Scientist: An aspartate sits on a helix among acidic neighbours in our target, the calponin-homology domain of human calmin. The binder facing it is a nanobody.

The target sequence is RKAIKALLAWVQRKTRKYGVAVQDFAGSWRSGLAFLAVIKAIDPSLVDMKQALENSTRENLEKAFSIAQDALHIPRLLEPEDIMVDTPDEQSIMTYVAQFLERFP

The starting nanobody is QVQLQESGGGLVQAGGSLRLSCAASERVISTGFAGWYRQAPGKEREFVATITRRGSTGYADSVKGRFTISRDNAKNTVYLQMNSLKPEDTAVYYCAARRIIALRLLSYWGQGTQVTVSS

The predicted pose of the binder on its target:
Amino acid sequence: RKAIKALLAWVQRKTRKYGVAVQDFAGSWRSGLAFLAVIKAIDPSLVDMKQALENSTRENLEKAFSIAQDALHIPRLLEPEDIMVDTPDEQSIMTYVAQFLERFP
Amino acid sequence: QVQLQESGGGLVQAGGSLRLSCAASERVISTGFAGWYRQAPGKEREFVATITRRGSTGYADSVKGRFTISRDNAKNTVYLQMNSLKPEDTAVYYCAARRIIALRLLSYWGQGTQVTVSS
């Protein structure tokens, strides 16, 4: 859909230089690195991508949701276990990620 | 106002099976995330299993291959089939449901059901 493609394009622009490929709003987000890359693109001081590559998936997801809420004022809508499933819920991820576009176009 | 009620707990020998059920008074299980957590005495509540709105599942490493989460949307009920039970599975098991409405996360918890696995 047009709205989905626009949000995806926005995310790809934000994550391009951090080596994080985002192709959907499901599997691409399972590692937590895409969430962290979006945050880093908005404020580079908030995320250390080298450390993120060393952290567990659960640690990365927890950090992403905590940092986004505490520093960027993005309401926490997801828990790590919502992402650590076979196929994460696309609508829930899109709803969460759209908040970043709304605040930091 | 939303009530989650677990059932199916009890005493079982190691190697045995139990099936937990959780029914909700409103459509919070069929319209969102549902899951199971457990708490052993003196320990923090820990994640066991989750099922997404569209039926995708996730499990804690300690229960993978032994436990299966499922949901019956018509009955607004989520289940946990527990096979090959071990004494370390002994805990109070809690049902949980979560929904996102108007950019808010709403969480609902049950009262818990005791599962005791004897050696």
């Amino acid at each position: 859909r047009k709205a989905i493609k626009a949000l995806l394009a926005w995310v790809q622009r934000k994550t391009r230089k951090y080596g994080v490929a985002v192709q959907d709003f499901a599997g691409s987000w399972r590692s937590g690195l895409a969430f962290l890359a979006v945050i880093k693109a908005i404020d580079p001081s908030l995320v250390d991508m080298k450390q993120a590559l060393e952290n567990s998936t659960r640690e990365n997801l927890e950090k992403a949701f905590s940092i986004a809420q505490d520093a960027l004022h993005i309401p926490r809508l997801l828990e790590p276990e919502d992402i650590m499933v076979d196929t994460p819920d696309e609508q829930s991820i899109m709803t969460y990620v759209a908040q970043f576009l709304e605040r930091f176009p | 106002q939303v009530q989650l009620q677990e059932s199916g707990g009890g005493l079982v020998q190691a190697g045995g099976s139990l099936r937990l059920s959780c029914a909700a008074s409103e459509r919070v299980i069929s319209t969102g995330f549902a899951g199971w957590y457990r708490q052993a005495p003196g320990k923090e509540r820990e994640f066991v299993a989750t099922i997404t709105r569209r039926g995708s599942t996730g499990y804690a490493d300690s229960v993978k291959g032994r436990f299966t989460i499922s949901r019956d949307n018509a009955k607004n009920t989520v289940y946990l089939q527990m096979n090959s039970l071990k004494p370390e599975d002994t805990a109070v098991y809690y049902c949980a449901a979560r929904r996102i409405i108007a950019l808010r996360l709403l969480s609902y918890w049950g009262q818990g059901t005791q599962v005791t696995v004897s050696s």

How do they meet?

Colleague: Numbering each chain sequentially, without an antibody scheme, that aspartate is Asp82, and it forms a salt bridge with the binder's Arg98 in CDR3. Hydrophobic CDR3 residues rest against target Leu77 and Gln99, while CDR2 follows the target loop from Val85 to Asp89. These structures and all the effects we discuss are computed predictions, plausible but untested by experiment.

Scientist: What does the first step, S56G in CDR2, do?

Colleague: Predicted affinity rises, and this becomes the baseline. Ser56 hydrogen-bonds to the backbone of target Asp86 and Thr87, whereas glycine only grazes that loop. However, binder Thr57 gains a further backbone hydrogen bond to Asp86, and binder Thr50 and Arg53 gain packing. Removing the side chain may let CDR2 settle closer.

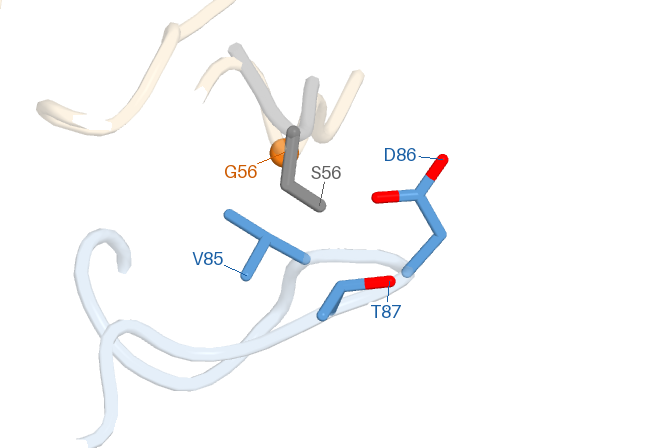
S56G beside target Val85, Asp86 and Thr87, with the old side chain gray, the new residue orange and the target's residues blue. In every panel, a dashed line is a polar contact in that particular model; a bond that most other predictions lack is treated as absent in the text.

Scientist: And F33S, in CDR1?

Colleague: It raises predicted affinity and is carried forward. Phe33 lies against target Asp82, Asp89 and Ser92, while serine hydrogen-bonds to Asp82. A small hydroxyl probably suits this acidic patch better than an aromatic ring, although binder Tyr37 loses its hydrogen bond to target Glu81 and binder Arg53 loses some packing.

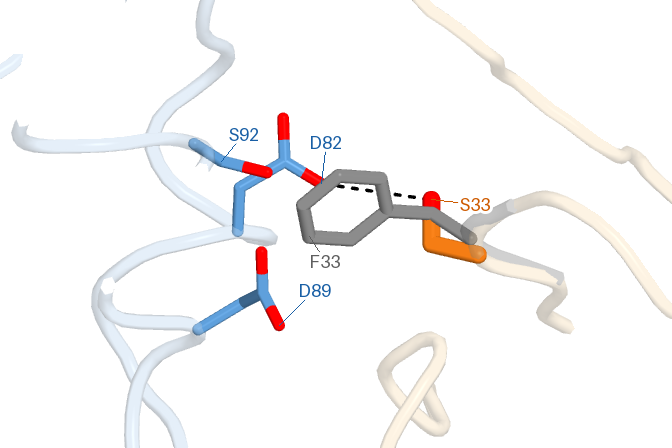
F33S with target Asp82, Asp89 and Ser92.

Scientist: What about R98Q in CDR3?

Colleague: Predicted affinity falls sharply, so the baseline stands. Arg98 leans on target Glu79 besides pairing with Asp82. The glutamine variant cannot be placed reliably, plausibly because a neutral amide cannot replace that charge pair.

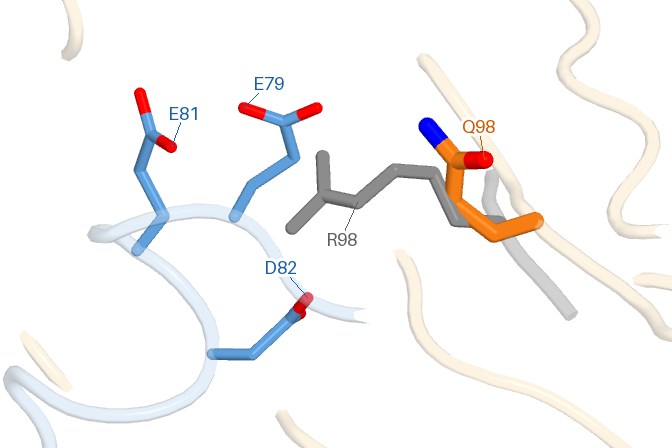
R98Q laid onto the baseline pose, near target Glu79, Glu81 and Asp82.

Scientist: How does R53K in CDR2 fare?

Colleague: Predicted affinity holds about level, and arginine stays. Arg53 forms a salt bridge with target Asp89 and a hydrogen bond with Gln91, while lysine hardly reaches either. The contacts don't explain the tolerance, though keeping the positive charge may be enough.

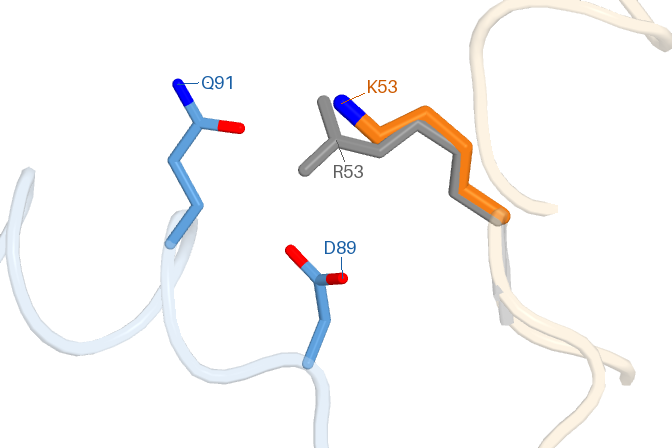
R53K beside target Asp89 and Gln91.

Scientist: And T50V, also in CDR2?

Colleague: There is little change in predicted affinity, so the swap is not kept. Thr50 rests against target Glu81, and the similarly sized valine skims Glu81, Asp82 and Val85. Binder Arg53 regains packing against target Asp89. The threonine hydroxyl seems dispensable.

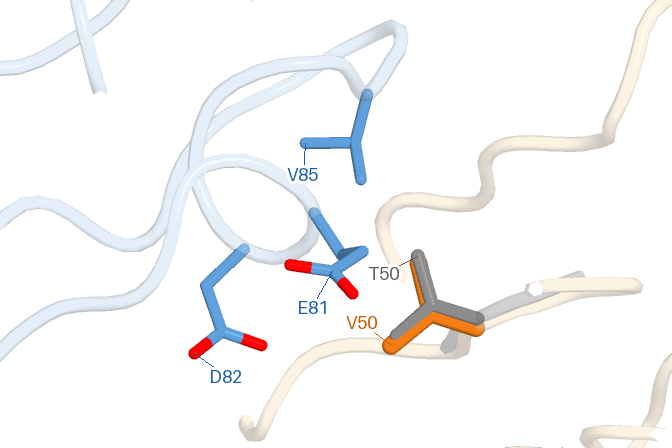
T50V with target Glu81, Asp82 and Val85.

Scientist: What happens with I100R in CDR3?

Colleague: A large fall in predicted affinity. Ile100 sits against target Leu77. Arginine touches both Leu77 and Thr95, but the binder shifts, and its Leu103 loses contact with target Gln99. A long, charged side chain probably fits this hydrophobic spot poorly.

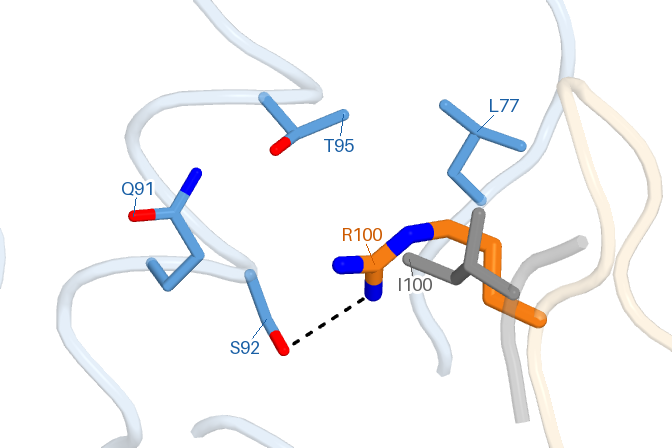
I100R among target Leu77, Gln91, Ser92 and Thr95.

Scientist: And L103G, further along that loop?

Colleague: Predicted affinity falls. Leu103 lies against Gln99 on a target helix, while glycine gives up that contact and only brushes target Pro75 and Leu77. The lost packing is the likely cost.

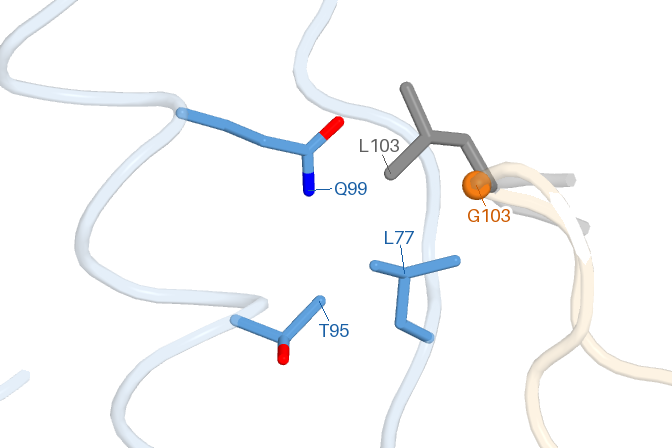
L103G near target Leu77, Thr95 and Gln99.

Scientist: What does L105I in CDR3 give?

Colleague: Predicted affinity falls steeply. Leu105 nestles against target Leu77, but isoleucine makes only glancing contact with Arg76 and Leu77. Both are hydrophobic, so shape seems to matter: isoleucine branches nearer the backbone and may sit awkwardly here.

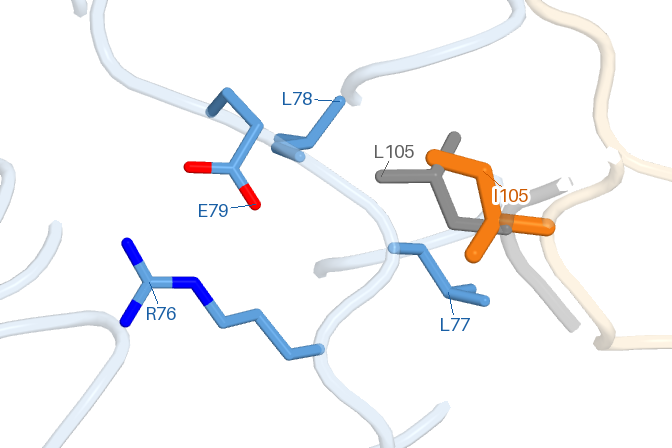
L105I beside target Arg76, Leu77, Leu78 and Glu79.

Scientist: Back in CDR2, how about G56E?

Colleague: That swap sends predicted affinity far down. Gly56 lies lightly along target Val85, Asp86 and Thr87, and with glutamate no dependable binding arrangement emerges. Crowding is a possible cause, perhaps compounded by negative charge near Asp86.

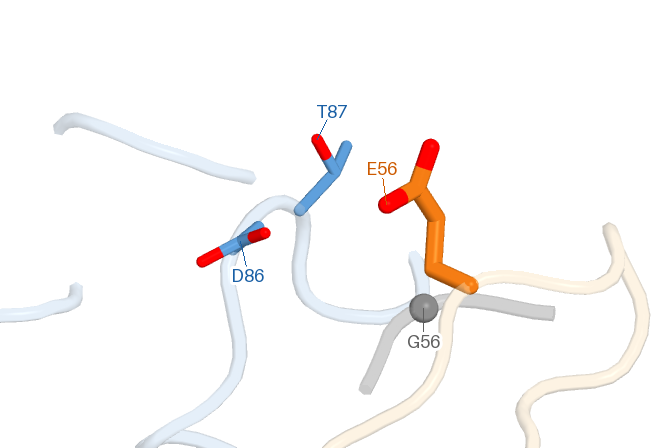
G56E with target Asp86 and Thr87.

Scientist: And G56D?

Colleague: Again predicted affinity falls a long way. Aspartate presses on target Thr87, and binder Tyr37 recovers its bond to target Glu81, but binder Thr57 loses the extra hydrogen bond to target Asp86. The side chain seems to prop the loops apart.

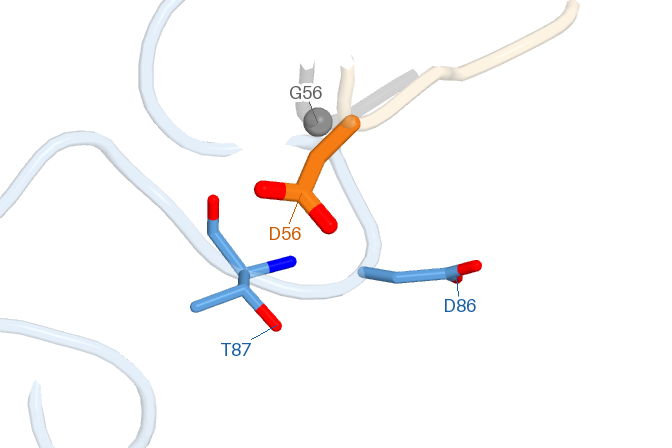
G56D next to target Asp86 and Thr87.

Scientist: What comes of L103W in CDR3?

Colleague: It lowers predicted affinity, so leucine remains. Tryptophan keeps leucine's contact with target Gln99 and adds Thr95. Those contacts don't account for the fall, though the rigid ring may fit less comfortably.

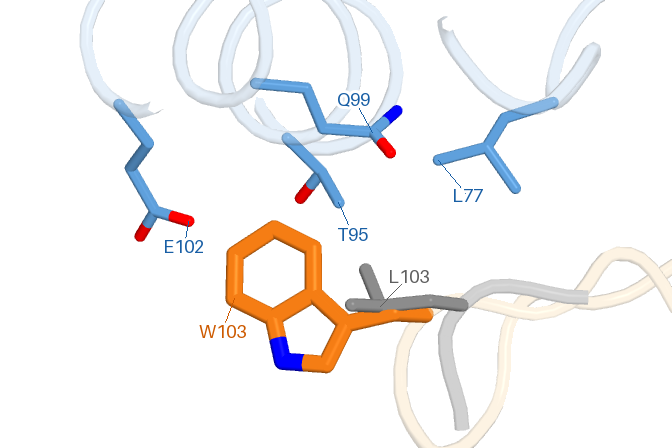
L103W among target Leu77, Thr95, Gln99 and Glu102.

Scientist: How does the R98E step turn out?

Colleague: Predicted affinity drops heavily. Arginine's salt bridge to target Asp82 is no longer possible, and the variant has no trustworthy placement. Glutamate would presumably be repelled by the target's Glu79, Glu81 and Asp82.

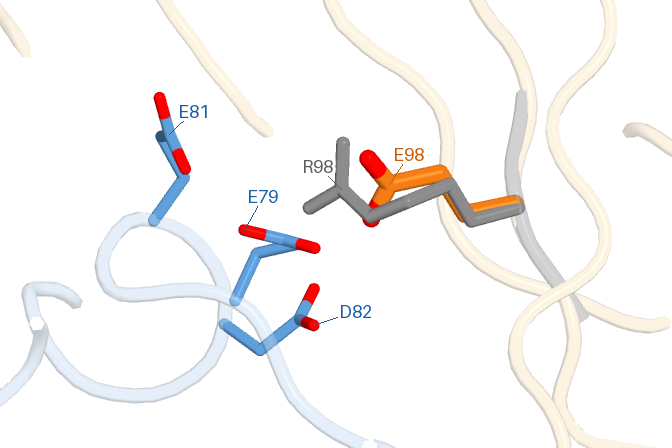
R98E laid onto the baseline pose, beside target Glu79, Glu81 and Asp82.

Scientist: What about G58M in CDR2?

Colleague: The result is a steep fall in predicted affinity. Binder Gly58 just grazes target Met84 and Val85. The methionine variant's pose is too uncertain to read, but there may be no room for its side chain.

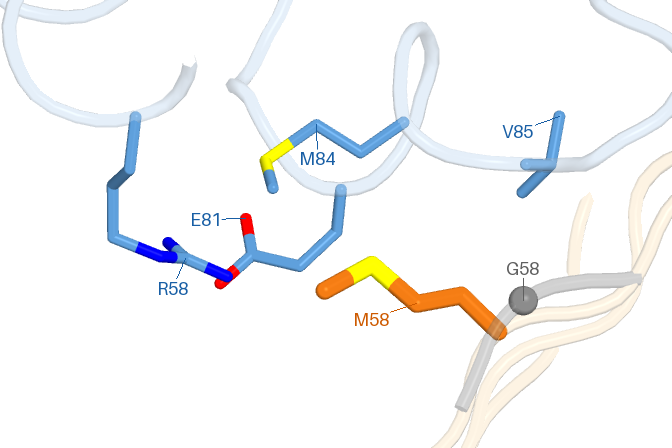
G58M with the target's Arg58, Glu81, Met84 and Val85.

Scientist: And L105G in CDR3?

Colleague: Predicted affinity falls, though less than with isoleucine. Glycine likewise loses leucine's packing against target Leu77, scarcely touching it or Arg76. Perhaps leaving a gap costs less than accommodating an ill-fitting branch.

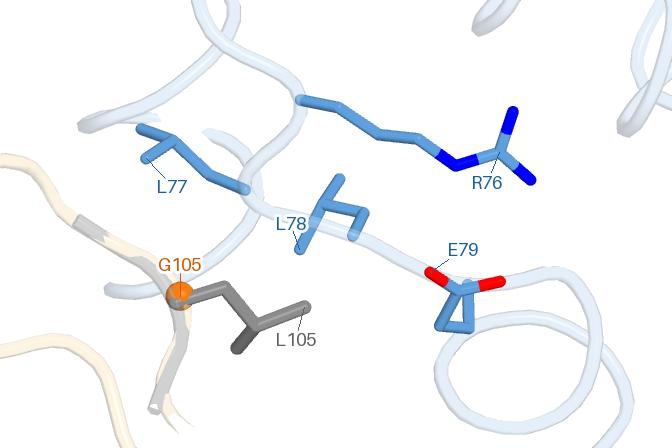
L105G near target Arg76, Leu77, Leu78 and Glu79.

Scientist: What does R98H do?

Colleague: It cuts predicted affinity severely. Arginine's contacts with target Glu79 and Asp82 give way to an unresolved pose. Histidine is shorter and mostly neutral, so this swap, with glutamine and glutamate, suggests a need for both reach and positive charge.

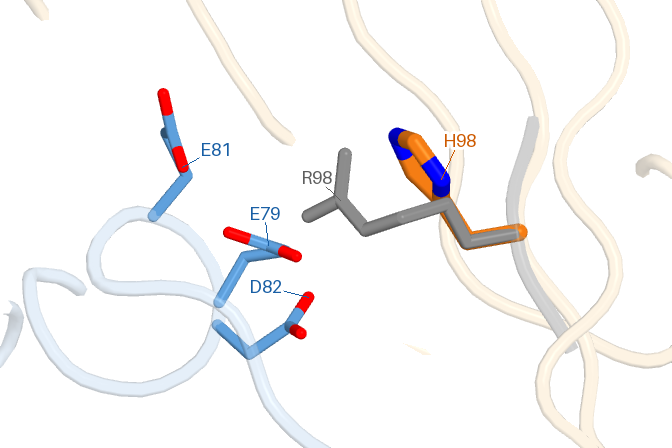
R98H laid onto the baseline pose, with target Glu79, Glu81 and Asp82.

Scientist: How about R54S in CDR2?

Colleague: Predicted affinity rises, and the swap joins the baseline. Arg54 hardly meets target Asp89, whereas serine sits against it and hydrogen-bonds to it. Binder Arg53 also gains packing there. A well-placed hydroxyl apparently offers more than an opposite charge that makes no salt bridge.

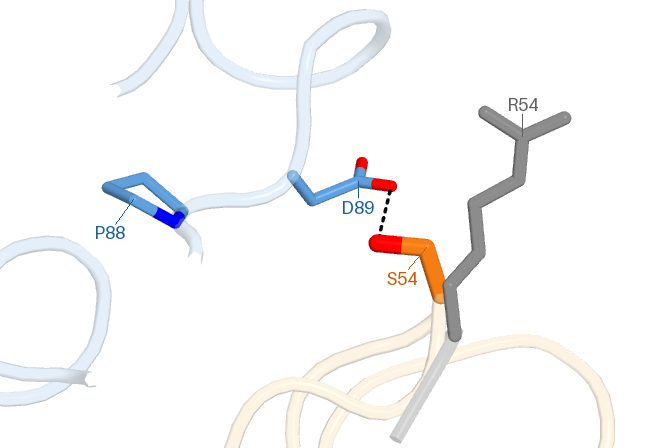
R54S beside target Pro88 and Asp89.

Scientist: And G56Y on that baseline?

Colleague: Predicted affinity falls sharply. Tyrosine lies against target Thr87, which glycine only skims, but binder Thr57 again loses its extra bond to target Asp86. Since tyrosine is uncharged, bulk looks like the shared problem at this position.

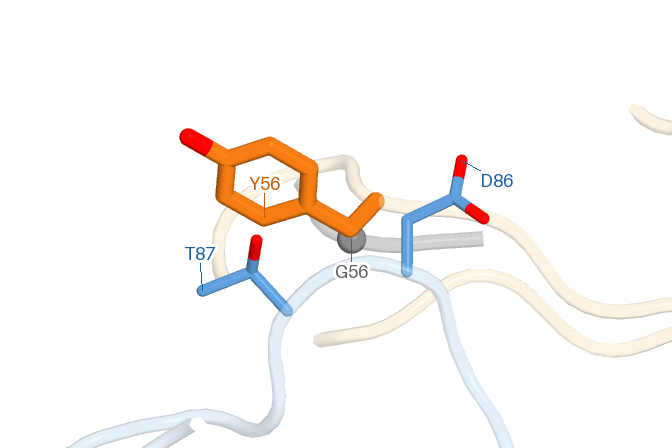
G56Y with target Asp86 and Thr87.

Scientist: Which design comes out best overall?

Colleague: The one carrying F33S/R54S/S56G. Its predicted affinity is far above the start's, and its interface is modelled with confidence.

Its sequence is QVQLQESGGGLVQAGGSLRLSCAASERVISTGSAGWYRQAPGKEREFVATITRSGGTGYADSVKGRFTISRDNAKNTVYLQMNSLKPEDTAVYYCAARRIIALRLLSYWGQGTQVTVSS

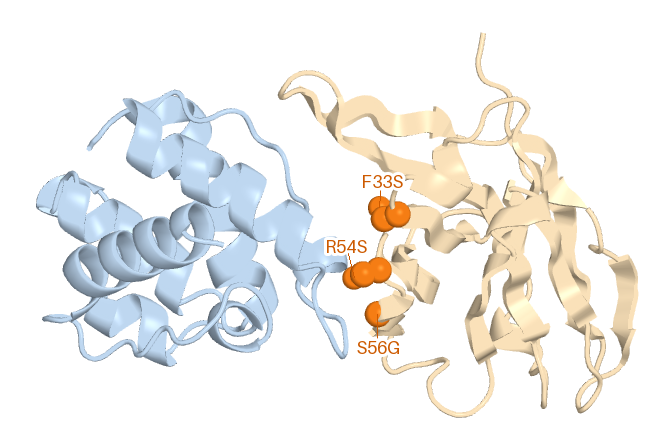
The whole final complex, with the target pale blue, the binder pale orange and the side chains changed by F33S/R54S/S56G as orange spheres.

Scientist: So what does this target want from a binder?

Colleague: In CDR3, the predictions favor Arg98 reaching the target's acidic Glu79 and Asp82, together with aliphatic side chains of particular shapes: Ile100 and Leu105 against target Leu77, and Leu103 against target Gln99.

In CDR2, they favor glycines at 56 and 58, probably so that the binder's Thr57 backbone can bond closely with target Asp86. Serines suit binder positions 33 and 54, near target Asp82 and Asp89. Binder position 53 accepts arginine or lysine, and 50 accepts threonine or valine. Binder Phe47 and Thr52 rest against target Glu81 and Val85, respectively, but no swap tests them.

The predictions argue against neutralizing or reversing the binder's charge at 98, putting arginine at 100, shrinking or reshaping the CDR3 leucines, and adding bulk at 56 or 58. A larger side chain can touch more of this target and still lower predicted affinity.